The starting design is a 68-residue helical minibinder modelled against an HTH LysR-type domain-containing protein from Actinomycetes.

Target sequence: MELRQLTYAVAVAETGSFTRAAHRCFVVQSALSHQIARLEEELGARLFERSSRGVRVTAAGEVFLGPAREALAAVERARGEVAAYGGEIRGTLQIGTITPLTAVDLPDLLATYQDRHPAVRVTLRTRVVSDLLQQVRDRTCDLVFVDAAARQPPRGLAARCLAHEELVAIVPPGHRLAGAAQVAPDRLAEENMVDMPPGSGIRRHNDAAFAAAGVTRNVAFEADAMALLEPLVARGLGTALVPAATAARMCTVRGVPVTGVPPRAIQALWHASAASPAARAFVQLLCERTPEDLPGGDKGVAPRP

Starting binder: SDPLAEYYARFYHAYAKSEGVDADEFLEDAAEAIFRELRSALGDDSGDDAEERLDRAERSFRRTARQL

The predicted pose of the binder on its target:
Amino acid sequence: MELRQLTYAVAVAETGSFTRAAHRCFVVQSALSHQIARLEEELGARLFERSSRGVRVTAAGEVFLGPAREALAAVERARGEVAAYGGEIRGTLQIGTITPLTAVDLPDLLATYQDRHPAVRVTLRTRVVSDLLQQVRDRTCDLVFVDAAARQPPRGLAARCLAHEELVAIVPPGHRLAGAAQVAPDRLAEENMVDMPPGSGIRRHNDAAFAAAGVTRNVAFEADAMALLEPLVARGLGTALVPAATAARMCTVRGVPVTGVPPRAIQALWHASAASPAARAFVQLLCERTPEDLPGGDKGVAPRP
Amino acid sequence: SDPLAEYYARFYHAYAKSEGVDADEFLEDAAEAIFRELRSALGDDSGDDAEERLDRAERSFRRTARQL
């Protein structure tokens, strides 16, 4: 069993295509396919199944690919450890995040990180929470920023709670709710609303808040960027439910506290014991820049009112 | 019964379904995290009445979670 066979198998799984995997790995497709066939012969099982609809991972493939990714990550970590012993952190750092991320100044963190570790190539990608959780588990990302509702990190992962974000409603300044001390979800559901698309972390949190109240609401507009919510609300096209820290920076709308809704926990997740030197250095910087004494740090939840 | 604890259980149940995760496991994790944090906030000098109120709230949360 050879490392290139593991690399090729992971590439096929991630791309869903032998052709795209071969391009990613800088080889011709026939060479990659041959090495996969040799790997499958050695294992005594098929890892992939071809059909007219593309390439699928078999049950044996699902069992194999987790350990295969771990082996590849261990090789990259070994290379990074030798370089770090020689006095320079090198390699790659792949970060995934929800958007927006307001719990930490990520651009400032990355600028500081790059100054300290110029030999590390950093990639930053935005994804929905479910993809980010999968990508940190399968080591596609070294570290992810997610909103997570009060759950323990998956086995083998470490977590750092960065913030507990209370939610507020945002309304136009002349709206009848603008002067209210607070609003309940069932009252807010009487308004047309603006929200992020399904699949975003804030949308899932908001949908859960109204479902728990036993009400439905009308999302009259969907915007795929938080920055678009303020001008839509300001023009009277609806109300929105957003993190309080985000609302505090908005100058054309009024924020109204929402009763009962659990705060959003914003967390960083990474592999606890198998992180590369590049990833460990970033975690160290992240921890230096975030208060250790945040209420409900690694515990995840603010106290009840 | 504790209406806020019941609301939280319904919230985390709906959230777990939207995430596509096992709701029973997710609600157990949520209960543990929530009530550990709340008990920690009470401190060592809290009265028995405050601890009993949290015990009732936790029972209410867990009862609601089982009914979902």

The binder's first helix supplies most of the interface. Its Y7, F11 and Y15 lie along a target helix bearing H205, A208, A209 and A212, while its Y8 and Y12 rest on target P262. Binder E19 forms a salt bridge with target R204, and the second helix makes sparser contacts. All structures and outcomes here are computed predictions, untested by experiment. Each variant is made from the incumbent, the best design so far.

## Variant 1: position 7

With the starting design as the baseline, Y to F at position 7 sharply lowers predicted affinity. The tyrosine sits against target A209, A212, A213 and G260 and hydrogen-bonds to the A209 backbone. Phenylalanine lacks the hydroxyl, but the variant cannot be placed reliably, so the cause remains open.

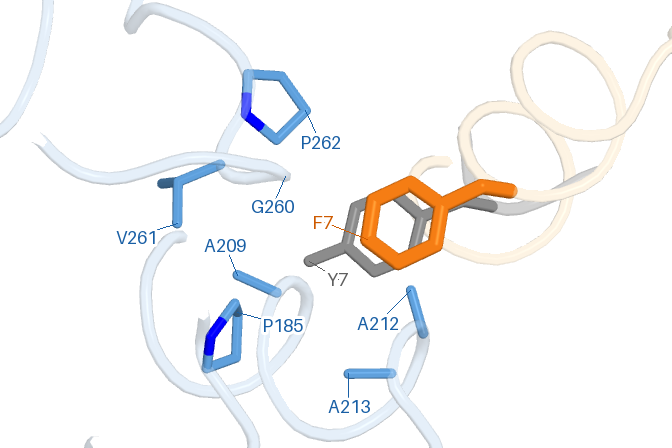
Y to F at position 7 near target A209, A212 and G260, with the old side chain gray, the new one orange and target residues blue. In every panel, a dashed line is a polar contact in that particular model; the text goes by what most predictions agree on, which may be fewer bonds.

## Variant 2: position 37

For predicted binding, E to I at position 37 is strongly detrimental. The glutamate hydrogen-bonds to the backbone of target G296; with isoleucine, no dependable binding mode emerges. Isoleucine branches close to the backbone, which may suit this helical site poorly.

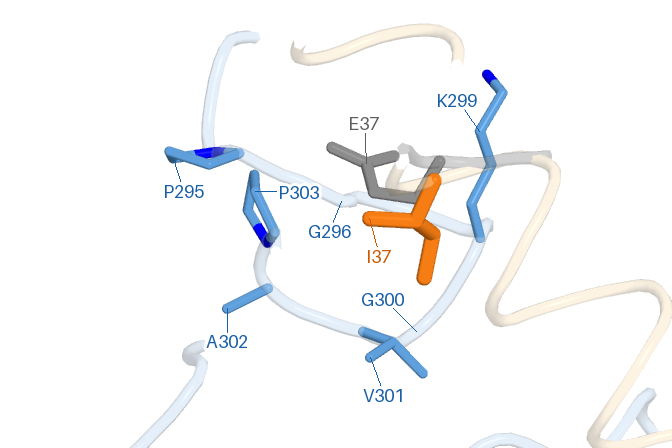
E to I at position 37, overlaid on the incumbent's pose near target P295 and G296.

## Variant 3: positions 21 and 31

Predicted affinity after V to D at position 21 and A to V at position 31: greatly reduced. Neither original residue touches the target consistently, and the variant's placement is uncertain. Contacts do not explain the loss, though the binder's own fold may be disturbed.

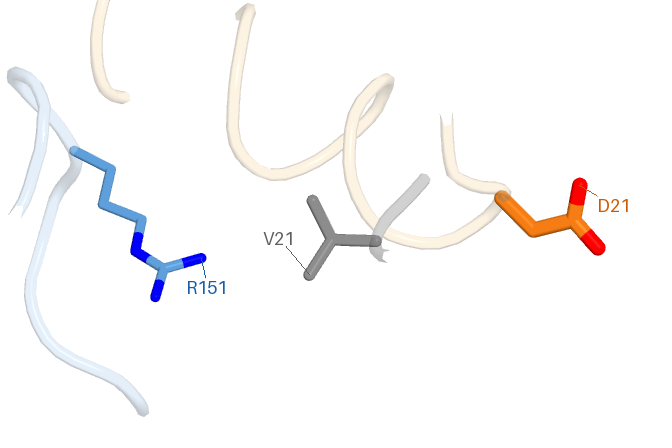
V to D at position 21, overlaid on the incumbent's pose with target R151.

## Variant 4: positions 7 and 37

Against the incumbent, Y to K at position 7 with E to R at position 37 keeps predicted affinity near baseline. Of the tyrosine's partners, lysine retains only target G260. Arginine meets target H164 and P295 and forms a salt bridge with D293. Gains may offset losses, and the starting design stays.

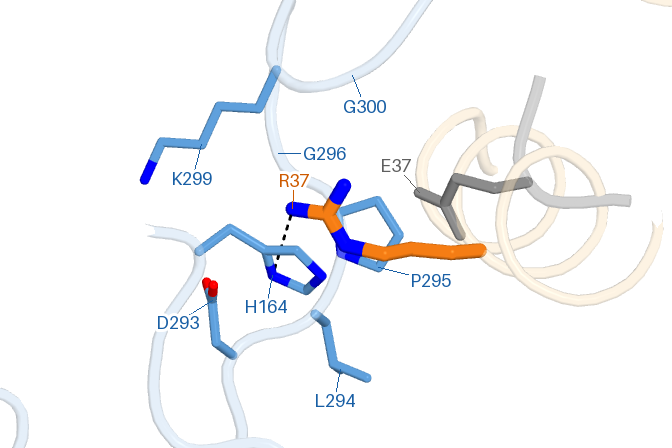
E to R at position 37 near target H164, D293 and P295.

## Variant 5: position 10

For modelled binding, R to W at position 10 is highly detrimental. The arginine lies against target A212 and hydrogen-bonds to its backbone. A bulky, rigid indole may be unable to reproduce this, although the variant gives no trustworthy complex to inspect.

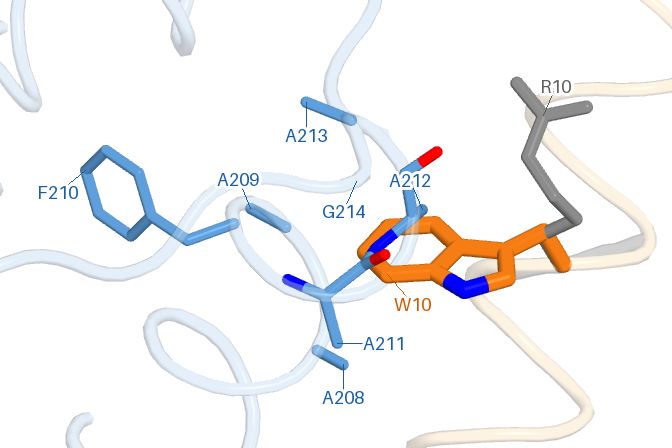
R to W at position 10, overlaid on the incumbent's pose near target A211, A212 and A213.

## Variant 6: positions 15 and 26

Computed affinity after Y to M at position 15 and F to D at position 26: much reduced. The tyrosine covers target A149, R204, H205 and A208, and the phenylalanine also meets A149. The variant has no well-defined placement. Lost aromatic packing is a plausible cause, but neither replacement can be singled out.

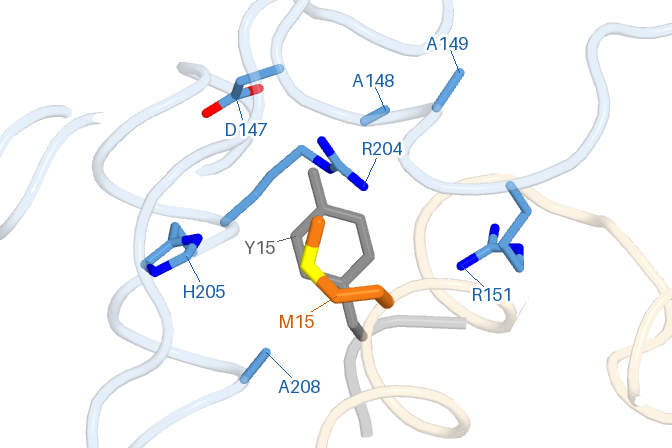
Y to M at position 15 near target A149, R204, H205 and A208.

## Variant 7: positions 4 and 7

Relative to the incumbent, L to E at position 4 with Y to G at position 7 leaves predicted affinity about level. Both original residues lean on target G260, which the new ones only graze. The binder shifts, its A14 reaching target A211 and its R10 losing the hydrogen bond to target A212. The tyrosine thus seems dispensable in this setting, but neither replacement is kept.

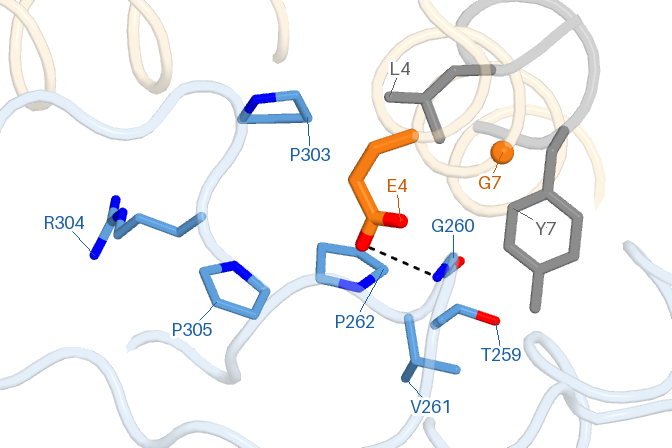
Y to G at position 7 and L to E at position 4 near target T259, G260 and R304.

## Variant 8: positions 11 and 37

For predicted binding, F to V at position 11 with E to I at position 37 is severely detrimental. The phenylalanine spans target H205, A208, A209 and P262, probably beyond valine's reach. No reliable complex results, but the isoleucine does that alone, so valine's share is unknown.

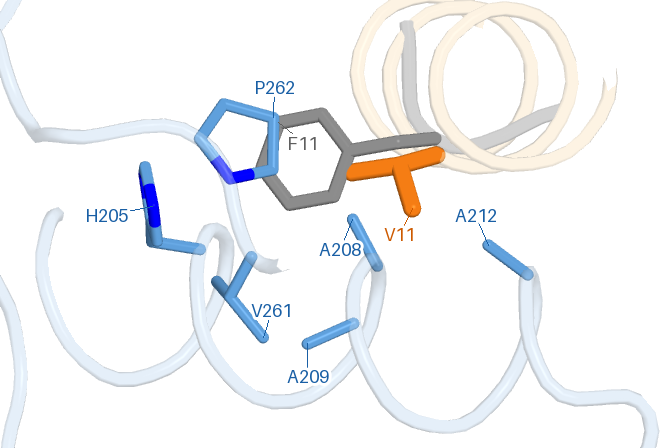
F to V at position 11, overlaid on the incumbent's pose near target H205, A209 and P262.

## Variant 9: positions 11 and 36

Expected affinity after F to Q at position 11 and R to M at position 36: greatly reduced. The variant cannot be positioned with confidence. Binder R36 has no stable target contact, so suspicion falls on putting polar glutamine into the phenylalanine's largely nonpolar site, though the two effects are not separated.

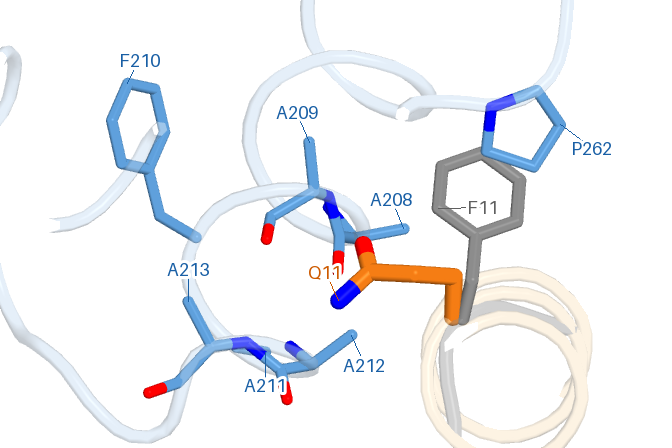
F to Q at position 11, overlaid on the incumbent's pose near target A208, A209 and P262.

## Variant 10: positions 19 and 45

With the incumbent as the baseline, E to L at position 19 with D to S at position 45 raises predicted affinity. Leucine gives up the salt bridge to target R204 but still lies against it, and binder S18 gains a hydrogen bond to that arginine. Position 45, in a loop, makes no lasting contact before or after. The rearrangement around R204 may explain the gain, and both replacements carry forward.

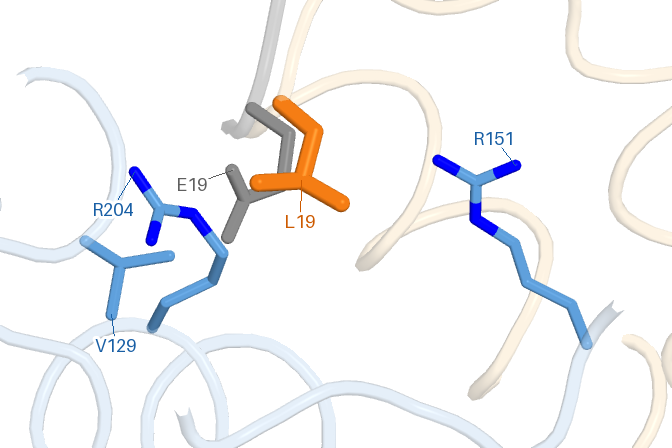
E to L at position 19 near target V129, R151 and R204.

## Variant 11: positions 28 and 33

For computed binding, E to D at position 28 with A to Y at position 33 is detrimental. Position 28 stays off the interface, while the tyrosine newly reaches target R151 and Q152. However, binder D29 loses target Q152 and binder L4 loses target G260, which may outweigh the added packing.

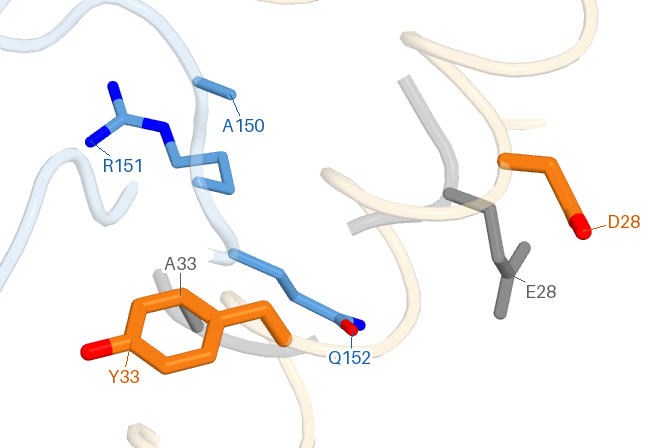
A to Y at position 33 and E to D at position 28, with target A150, R151 and Q152.

## Variant 12: position 18

Predicted affinity after S to T at position 18: reduced. Both residues touch and hydrogen-bond to target R204, but the binder shifts and its F26 leaves target A149. Accommodating threonine's extra methyl group may cost packing elsewhere.

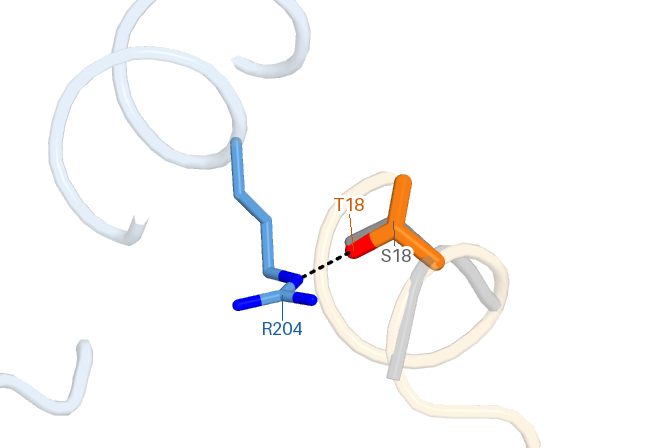
S to T at position 18 beside target R204.

## Variant 13: positions 7 and 33

Compared with the incumbent, Y to R at position 7 with A to Y at position 33 holds modelled affinity roughly at baseline. Arginine trades the hydrogen bond to target A209 for a salt bridge with D186. The new tyrosine meets target R151 and V301 and hydrogen-bonds to H164. The binder also shifts, and the new contacts do not explain the flat result. The incumbent stays.

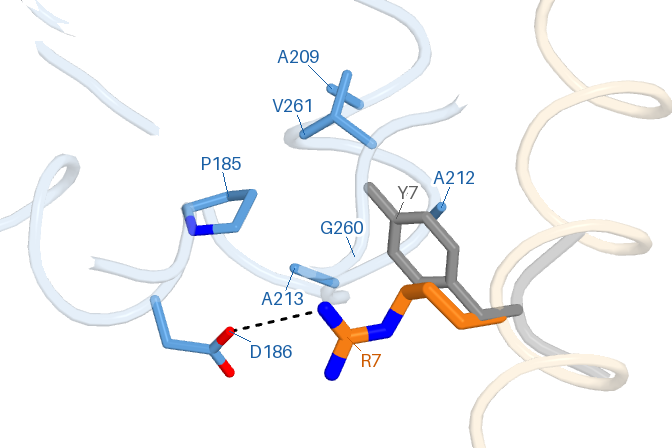
Y to R at position 7 near target D186, A212 and G260.

## Variant 14: positions 7 and 37

For predicted binding, Y to R at position 7 with E to L at position 37 is beneficial. Arginine again pairs with target D186 while keeping contact with A212, A213 and G260. Leucine settles against target H164 and P295, where glutamate touched G296. Binder Y8 adds target G260 and V261, and binder I34 reaches target P263. Charge pairing and broader nonpolar contact may both help, and both replacements are kept.

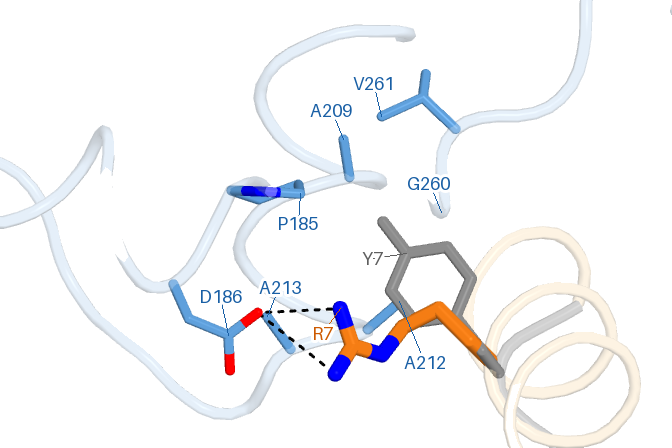
Y to R at position 7 among target D186, A212, A213 and G260.

## Variant 15: position 33

Modelled affinity after A to Y at position 33: improved. Alanine only brushes the target, whereas tyrosine lies against target A150, R151 and H164 and hydrogen-bonds to the histidine, apparently filling unused space. This variant becomes the incumbent. It differs from variant 13 only by leucine at position 37, so that leucine is also predicted to help in this background.

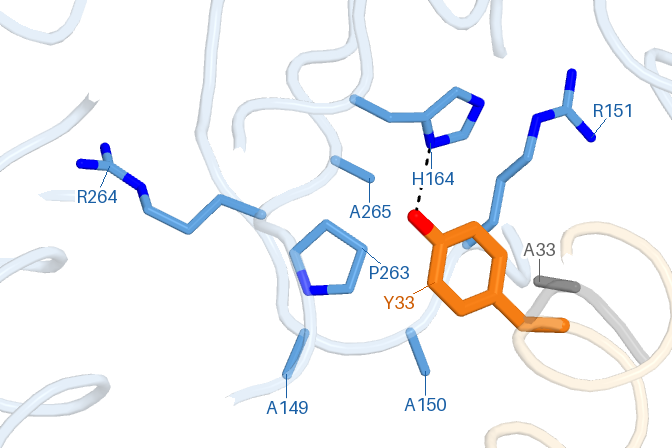
A to Y at position 33 near target A150, R151 and H164.

## Variant 16: positions 19 and 36

Against the incumbent, L to A at position 19 with R to E at position 36 keeps predicted affinity near baseline. Position 19 still touches target R204, and position 36 still touches target P295, suggesting some latitude at both. Neither replacement is adopted.

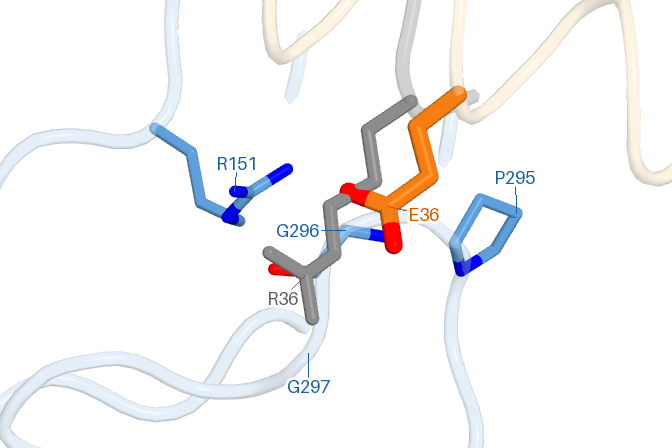
R to E at position 36 near target R151, P295 and G296.

## The resulting design

The best design is variant 15: SDPLAERYARFYHAYAKSLGVDADEFLEDAAEYIFRLLRSALGDSSGDDAEERLDRAERSFRRTARQL

It carries R7, L19, Y33, L37 and S45 as replacements. It is predicted to bind far better than the start, through a confidently modelled interface.

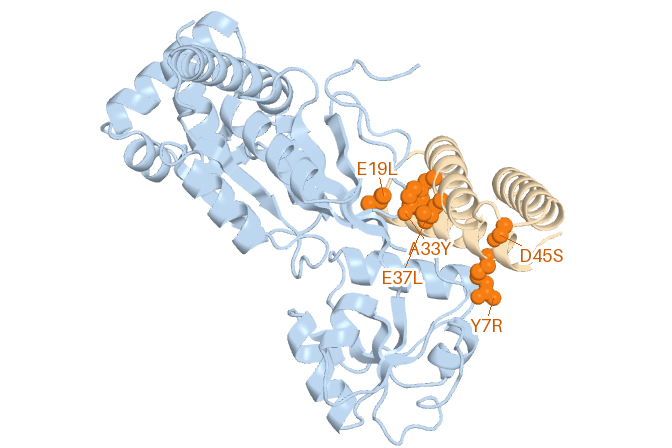
The final complex, with the target pale blue, the binder pale orange and side chains that differ from the start as orange spheres.

## What the target wants

The predictions favor keeping aromatic binder residues F11 and Y15 against the target's alanine-rich helix, with binder Y8, Y12 and F26 on the neighboring loops and binder R10 bonded to the backbone of target A212. At one end of the first helix they favor arginine at position 7, facing target D186. At the other, they favor serine at 18 and a nonpolar residue at 19 beside target R204. The evidence for positions 7 and 19 comes from paired replacements. On the second helix, the preference is for tyrosine at 33 together with leucine at 37, both against target H164.

On the binder, the predictions argue against phenylalanine at 7, tryptophan at 10, threonine at 18 and isoleucine at 37. Paired replacements also counsel against removing the rings at 11, 15 and 26, or assuming that positions off the interface, such as 21 and 31, are free to change.